The target is a phage tail assembly chaperone protein (E, or 41 or 14) from Insolitispirillum peregrinum, possibly a single domain of it.

Target sequence: MNDDSSQAMSSADPSLYAVSLGSPVHLNGATYHTLHLRPPTVGDQLDAVKPGMSNAEAELALITRLTGVPLEVIRQLLLTDYHRLQEILLGFFSRTPGTSAGT

The site is a mostly helical surface that mixes hydrophobic and polar side chains. A 90-residue minibinder lies against it, chiefly through its third helix.

Starting binder: DLLEQLEEVEELVEDALDEARAQGDPAFDDLEEELEEIYEDVRRVKRKVRRAERRGESLDEYRMDVMGLAIKYATAFIVLQELKAAKAAQ

All structures and binding effects described here are predictions, and none has been measured. Each round alters the running best, and its swaps are carried forward only if they improve on it.

Round 1 makes the swap V79I in helix 3, where the valine grazes target L46. With this swap, the binder is predicted to bind about as strongly as before. Isoleucine has the same glancing contact, so its extra carbon apparently finds nothing useful to cover. The starting design remains the running best.

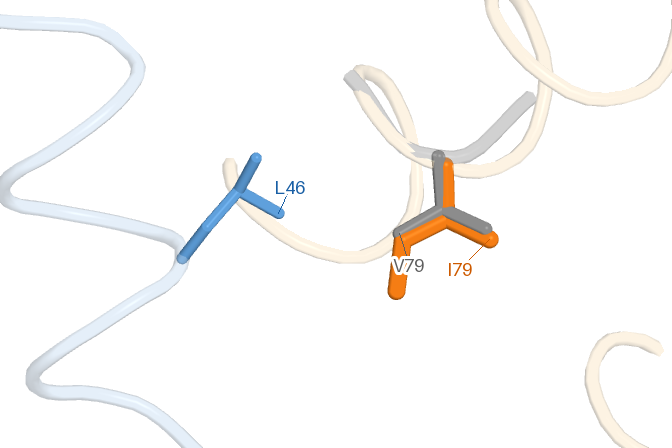
V79I beside target L46, with the old side chain gray, the new one orange and target residues blue. In every panel, a dashed line is a polar contact in that particular model; only those that persist from model to model count as bonds in the text.

Round 2 tries E8D in helix 1, where the glutamate brushes target R95. The computed call is that binding is up, and D8 is carried forward. The aspartate keeps the negative charge on a shorter side chain but has no lasting contact with the target, so the contacts do not explain the gain.

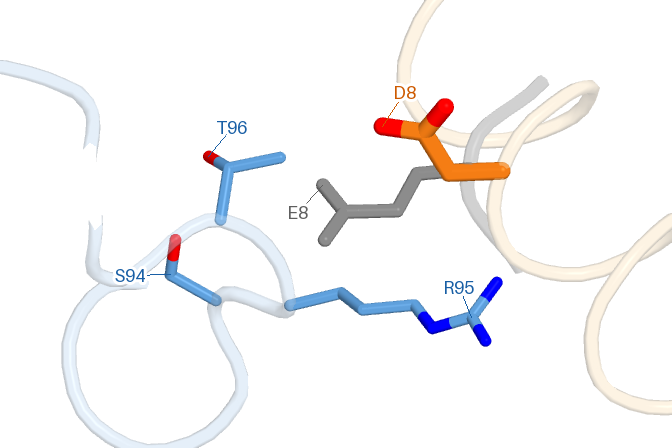
E8D with target S94, R95 and T96.

Round 3 brings L12F to helix 1, replacing a leucine that has no regular partner on the target. In the mutant, predicted binding is preserved, and the swap is set aside. The ring rests on target P97, while binder R63 loses its salt bridge to target E87 and binder M64 leaves target L60. These changes may cancel, or each may matter little.

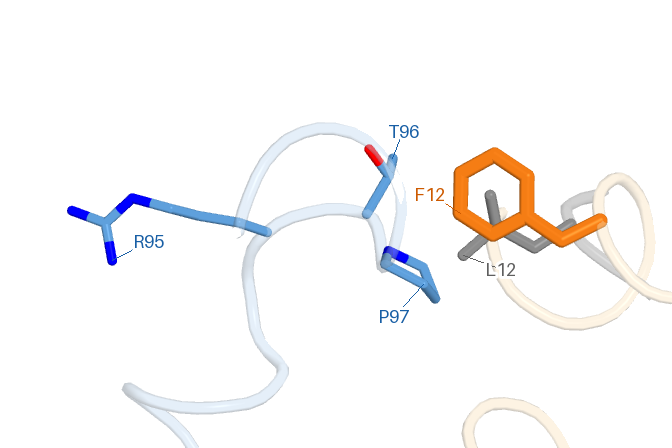
L12F with target R95, T96 and P97.

Round 4 turns to M64T in helix 3, where methionine lies across target A56, E59, L60 and Y82. Against the running best, M64T is modelled as stronger, and it is kept. Threonine still fits against target A56 and E59 and adds hydrogen bonds to E59 and Q86, although binder M67 parts from that glutamine. A hydroxyl that satisfies these polar groups seems to be worth more than methionine's wider reach.

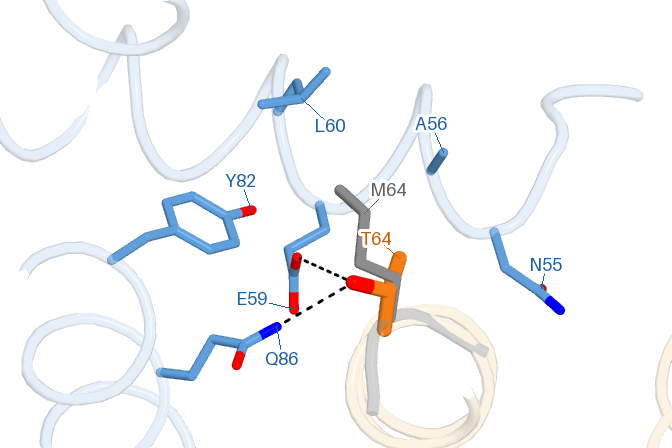
M64T among target N55, A56, E59, L60, Y82 and Q86.

Round 5 tests K72L in helix 3. The lysine hydrogen-bonds to the target's M53 backbone and to N55, and lies against N55 and A58. Introducing K72L sharply lowers predicted affinity, so lysine stays. Leucine retains only the contact with target A58. Binder T75 also loses its hydrogen bond to the target's Q45 backbone, and binder F77 leaves target G98. Leucine can probably imitate the lysine's hydrocarbon stem but cannot replace its hydrogen-bonding tip.

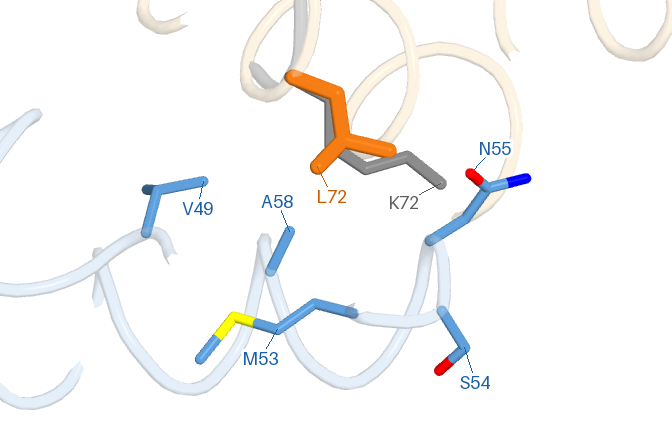
K72L with target V49, M53, S54, N55 and A58.

Round 6 combines T64S+I71M in helix 3. The threonine hydrogen-bonds to target E59 and Q86, and the isoleucine nestles among target V49, A58, E59, L62 and F93. Edited this way, the binder is expected to bind far less strongly, and both swaps are dropped. No reliable bound arrangement emerges, so new contacts cannot be read. Each swap removes a beta-branched side chain that may fit its niche closely, but their effects cannot be separated.

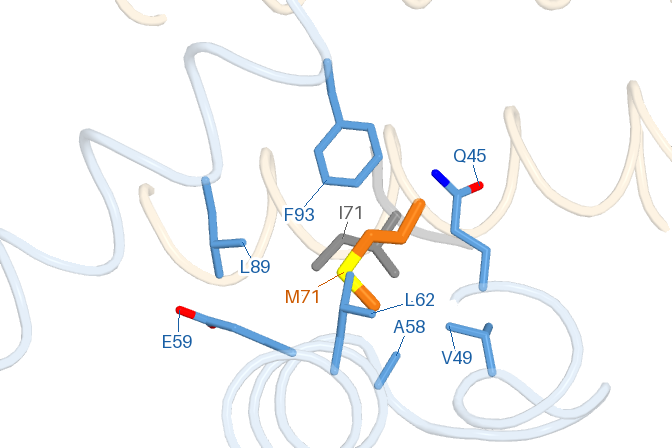
I71M among target Q45, V49, A58, E59, L62, L89 and F93.

Round 7 reverses a charge with E82K, late in helix 3, where the glutamate only skims target L46. Here the prediction is that binding is flat, and E82 stays. Lysine skims the same leucine, which suggests that the sign of the charge matters little at this edge.

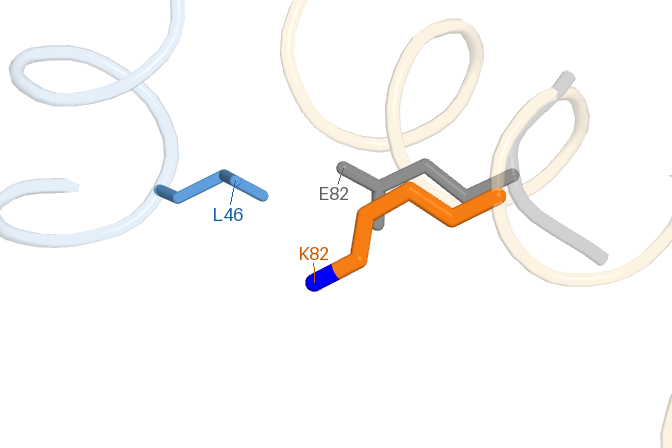
E82K beside target L46.

Round 8 makes L69Q in helix 3, where the leucine leans on target N55. The mutant's modelled binding is greatly diminished, and leucine is retained. Glutamine forms a hydrogen bond to target N55, and binder T64 and M67 gain some packing. However, binder D41 loses its own bond to that asparagine, while binder E34 and K72 come away from target P51 and A58, respectively. The new amide plausibly disturbs a polar network that leucine supports without competing in it.

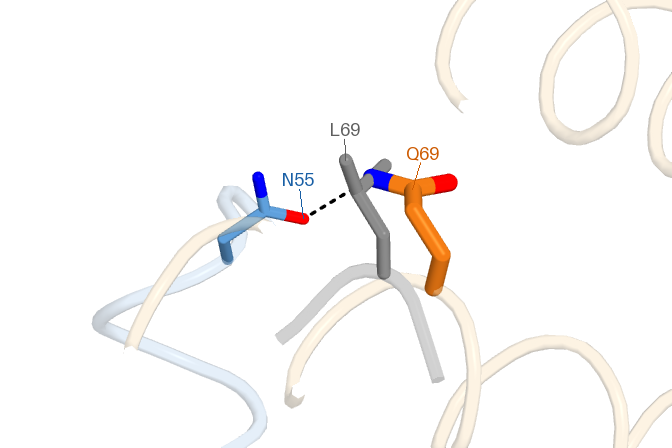
L69Q beside target N55.

Round 9 pairs D65T+Y73Q in helix 3. The aspartate hydrogen-bonds to target N55, and the tyrosine lightly meets target G98 and T99. Compared with the running best, the pair is computed to be weaker and is discarded. Threonine merely grazes target N55, and glutamine finds no stable partner. Helix 1 gains polar contacts with target F93 and R95, but binder E34, D41 and F77 lose contacts with target P51, N55 and G98, respectively. A looser hold on the asparagine may be responsible, though neither swap is tested alone.

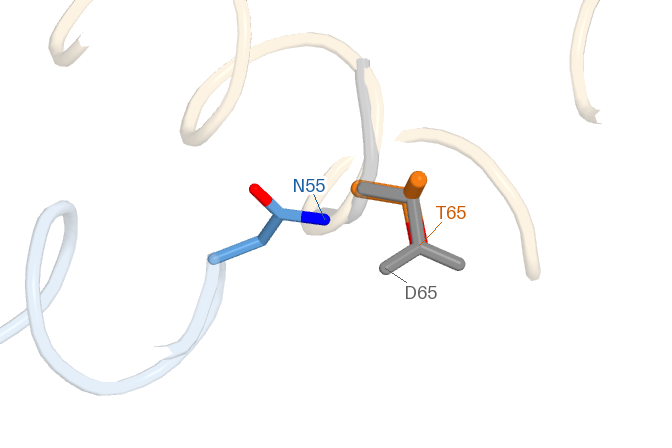
D65T beside target N55.

Round 10 tries R63L in helix 3, where arginine rests on target H83 and forms a salt bridge with target E87. Introducing R63L leaves predicted affinity about the same, so arginine remains. Leucine settles against target Q86 instead, and binder F77 slips off target G98. Nonpolar packing can apparently stand in for the arginine's contacts, salt bridge included.

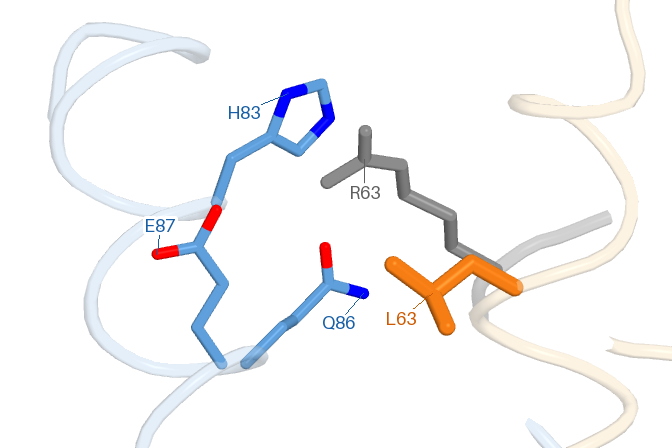
R63L with target H83, Q86 and E87.

Round 11 makes T64Y, replacing the threonine that sits against target A56 and bonds to target E59 and Q86. If the binder takes this swap, it is predicted to bind much less strongly, and T64 stays. Tyrosine reaches target Y82 but keeps none of the threonine's contacts. Despite some new packing elsewhere, binder T75 loses its backbone bond to target Q45. The ring is probably too large to put its hydroxyl where threonine's sits.

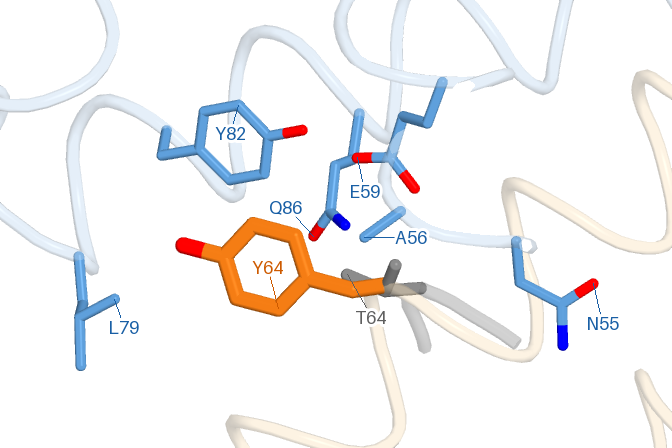
T64Y among target N55, A56, E59, L79, Y82 and Q86.

Round 12 applies R63Q to the arginine that engages target H83 and E87. The modelled call is that binding is down, and the swap is not kept. Glutamine makes only faint contact with target E59, H83 and Q86. It seems to give up the arginine's interactions without supplying the packing that leucine offers.

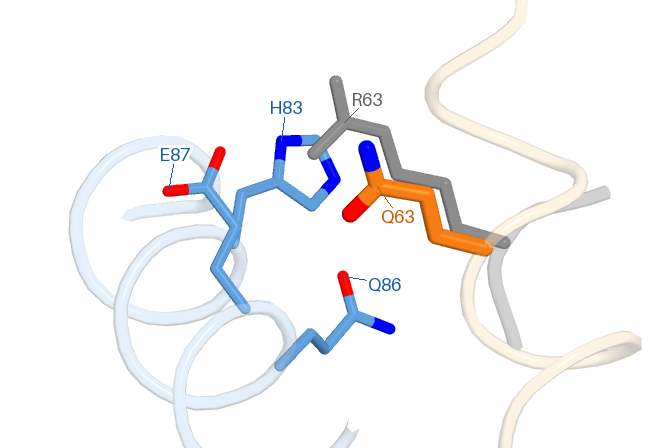
R63Q with target H83, Q86 and E87.

Round 13 tests T64V, putting a methyl group in place of the hydroxyl that bonds to target E59 and Q86. In this mutant, computed binding is severely diminished, so threonine is retained. Valine contacts only target A56, and binder Q5 and F77 lose their packing. Because the two side chains are so alike in shape, the hydroxyl is the likely difference. Valine has neither threonine's hydrogen bonds nor the reach that may partly compensate in methionine.

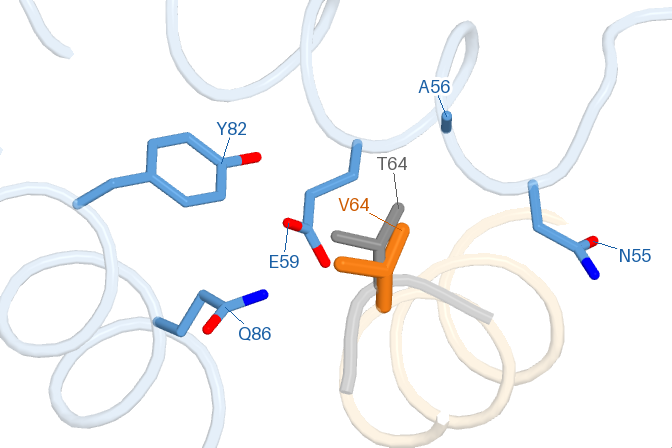
T64V among target N55, A56, E59, Y82 and Q86.

Round 14 makes D60S early in helix 3, where the aspartate just reaches target H83. Against the running best, D60S is predicted to be equivalent and is left behind. Serine has no persistent target contact, and binder F77 again leaves target G98. Neither lost contact appears to contribute much.

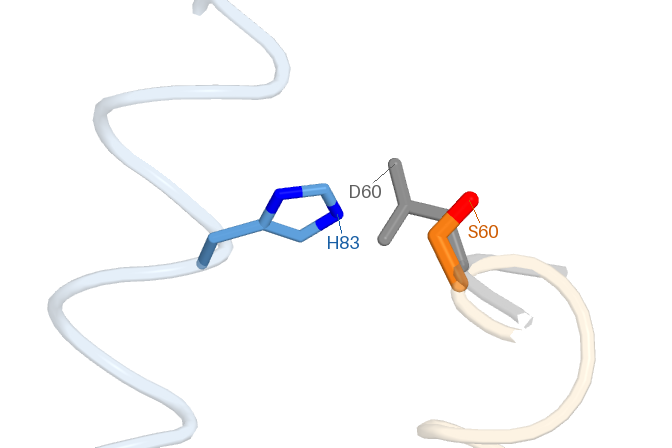
D60S beside target H83.

Round 15 tries R63S, shortening the side chain that spans target H83 and E87. Introducing R63S lowers expected affinity, and R63 stays. Serine does not engage the target, and neighbouring binder T64 loses its hydrogen bond to target E59. Taken with leucine and glutamine, this suggests that position 63 needs a side chain that packs firmly, whether charged or not.

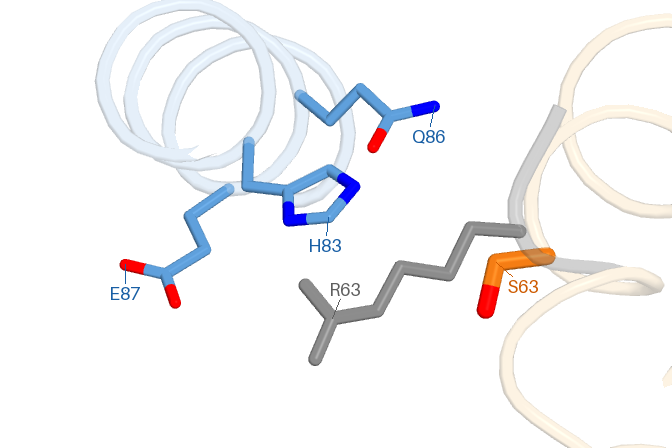
R63S with target H83, Q86 and E87.

Round 16 joins R63Q+D65Y, changing the arginine that meets target H83 and E87 and the aspartate that bonds to target N55. With both swaps, the binder is predicted to bind far less strongly, and neither is kept. Its placement on the target is too uncertain to assign contacts. R63Q alone costs less, so the tyrosine probably adds to the damage, perhaps by crowding target N55.

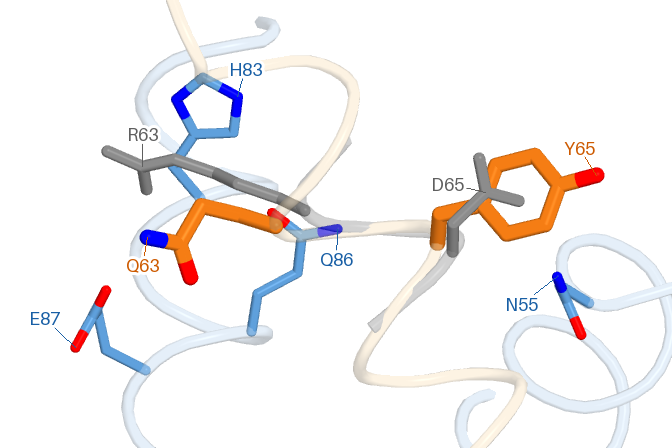
R63Q+D65Y laid onto the earlier design's pose, with target N55, H83, Q86 and E87.

Round 17 tests F77Y+I78V in helix 3. The phenylalanine lies on target G98, and the isoleucine fits against target V42, Q45 and L46. The computed call is that binding is steeply down, and the pair is dropped. Tyrosine only brushes target G98, valine keeps just target L46, and binder T75 loses its backbone bond to target Q45. Since other rounds shed the glycine contact without penalty, the shortened side chain at 78 is the likelier cause, though the tyrosine cannot be cleared.

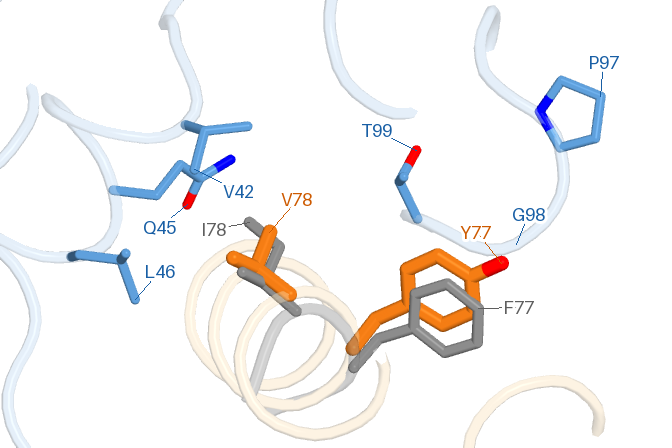
F77Y+I78V with target V42, Q45, L46, P97, G98 and T99.

Round 18 combines M67L+A70M in helix 3. The methionine lies against target E59, L89, L90 and F93, while the alanine scarcely reaches that phenylalanine. The mutant's predicted binding is enhanced, and both swaps are kept. Binder L67 contacts target E59, Q86, L89 and L90, and binder M70 now covers target F93. Binder R63 and F77 leave target H83 and G98, respectively. The new pair may fill this largely hydrophobic patch more completely, but neither swap can be credited alone.

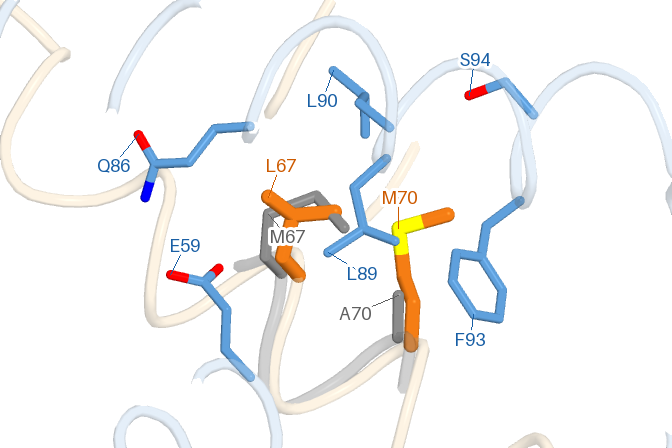
M67L+A70M with target E59, Q86, L89, L90, F93 and S94.

The best design overall carries E8D+M64T+M67L+A70M. It is predicted to bind far better than the starting binder, and its interface is modelled with confidence.

Final binder: DLLEQLEDVEELVEDALDEARAQGDPAFDDLEEELEEIYEDVRRVKRKVRRAERRGESLDEYRTDVLGLMIKYATAFIVLQELKAAKAAQ

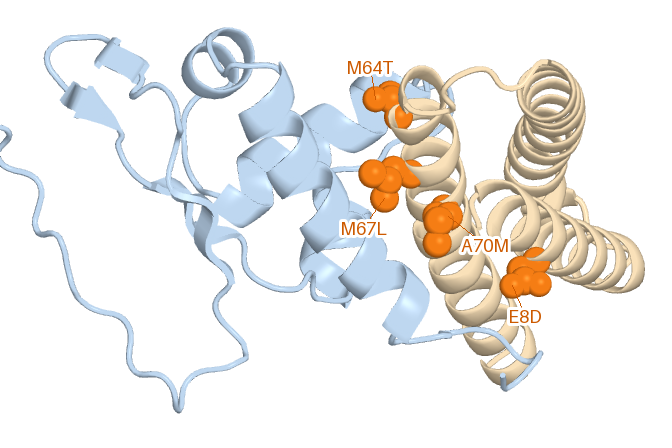
The whole final complex, with the target pale blue, the binder pale orange and side chains that differ from the start as orange spheres.

The predictions favor a binder whose third helix combines close hydrophobic packing with well-placed hydrogen bonds. Binder L67 and M70 together cover the patch around target L89, L90 and F93. Binder I71 sits among target V49, L62 and F93, and binder I78 meets target V42 and L46. Both isoleucines seem worth keeping, although each is changed only alongside another swap.

On the polar side, the favored residue at binder position 64 is threonine, bonding to target E59 and Q86, and at 72 it is lysine, bonding to target N55 and the M53 backbone. Binder D41, D65 and the nonpolar L69 complete the setting around that asparagine, while binder T75 bonds to target Q45. Binder position 63 does best with a side chain that packs, such as arginine or leucine, and position 8 prefers aspartate to glutamate for reasons the contacts do not reveal.

The predictions argue against valine or tyrosine at binder position 64, leucine at 72, glutamine at 69, and glutamine or serine at 63. They also counsel caution in replacing binder D65. The swaps tried at the binder's peripheral positions 12, 60, 79 and 82 make little predicted difference.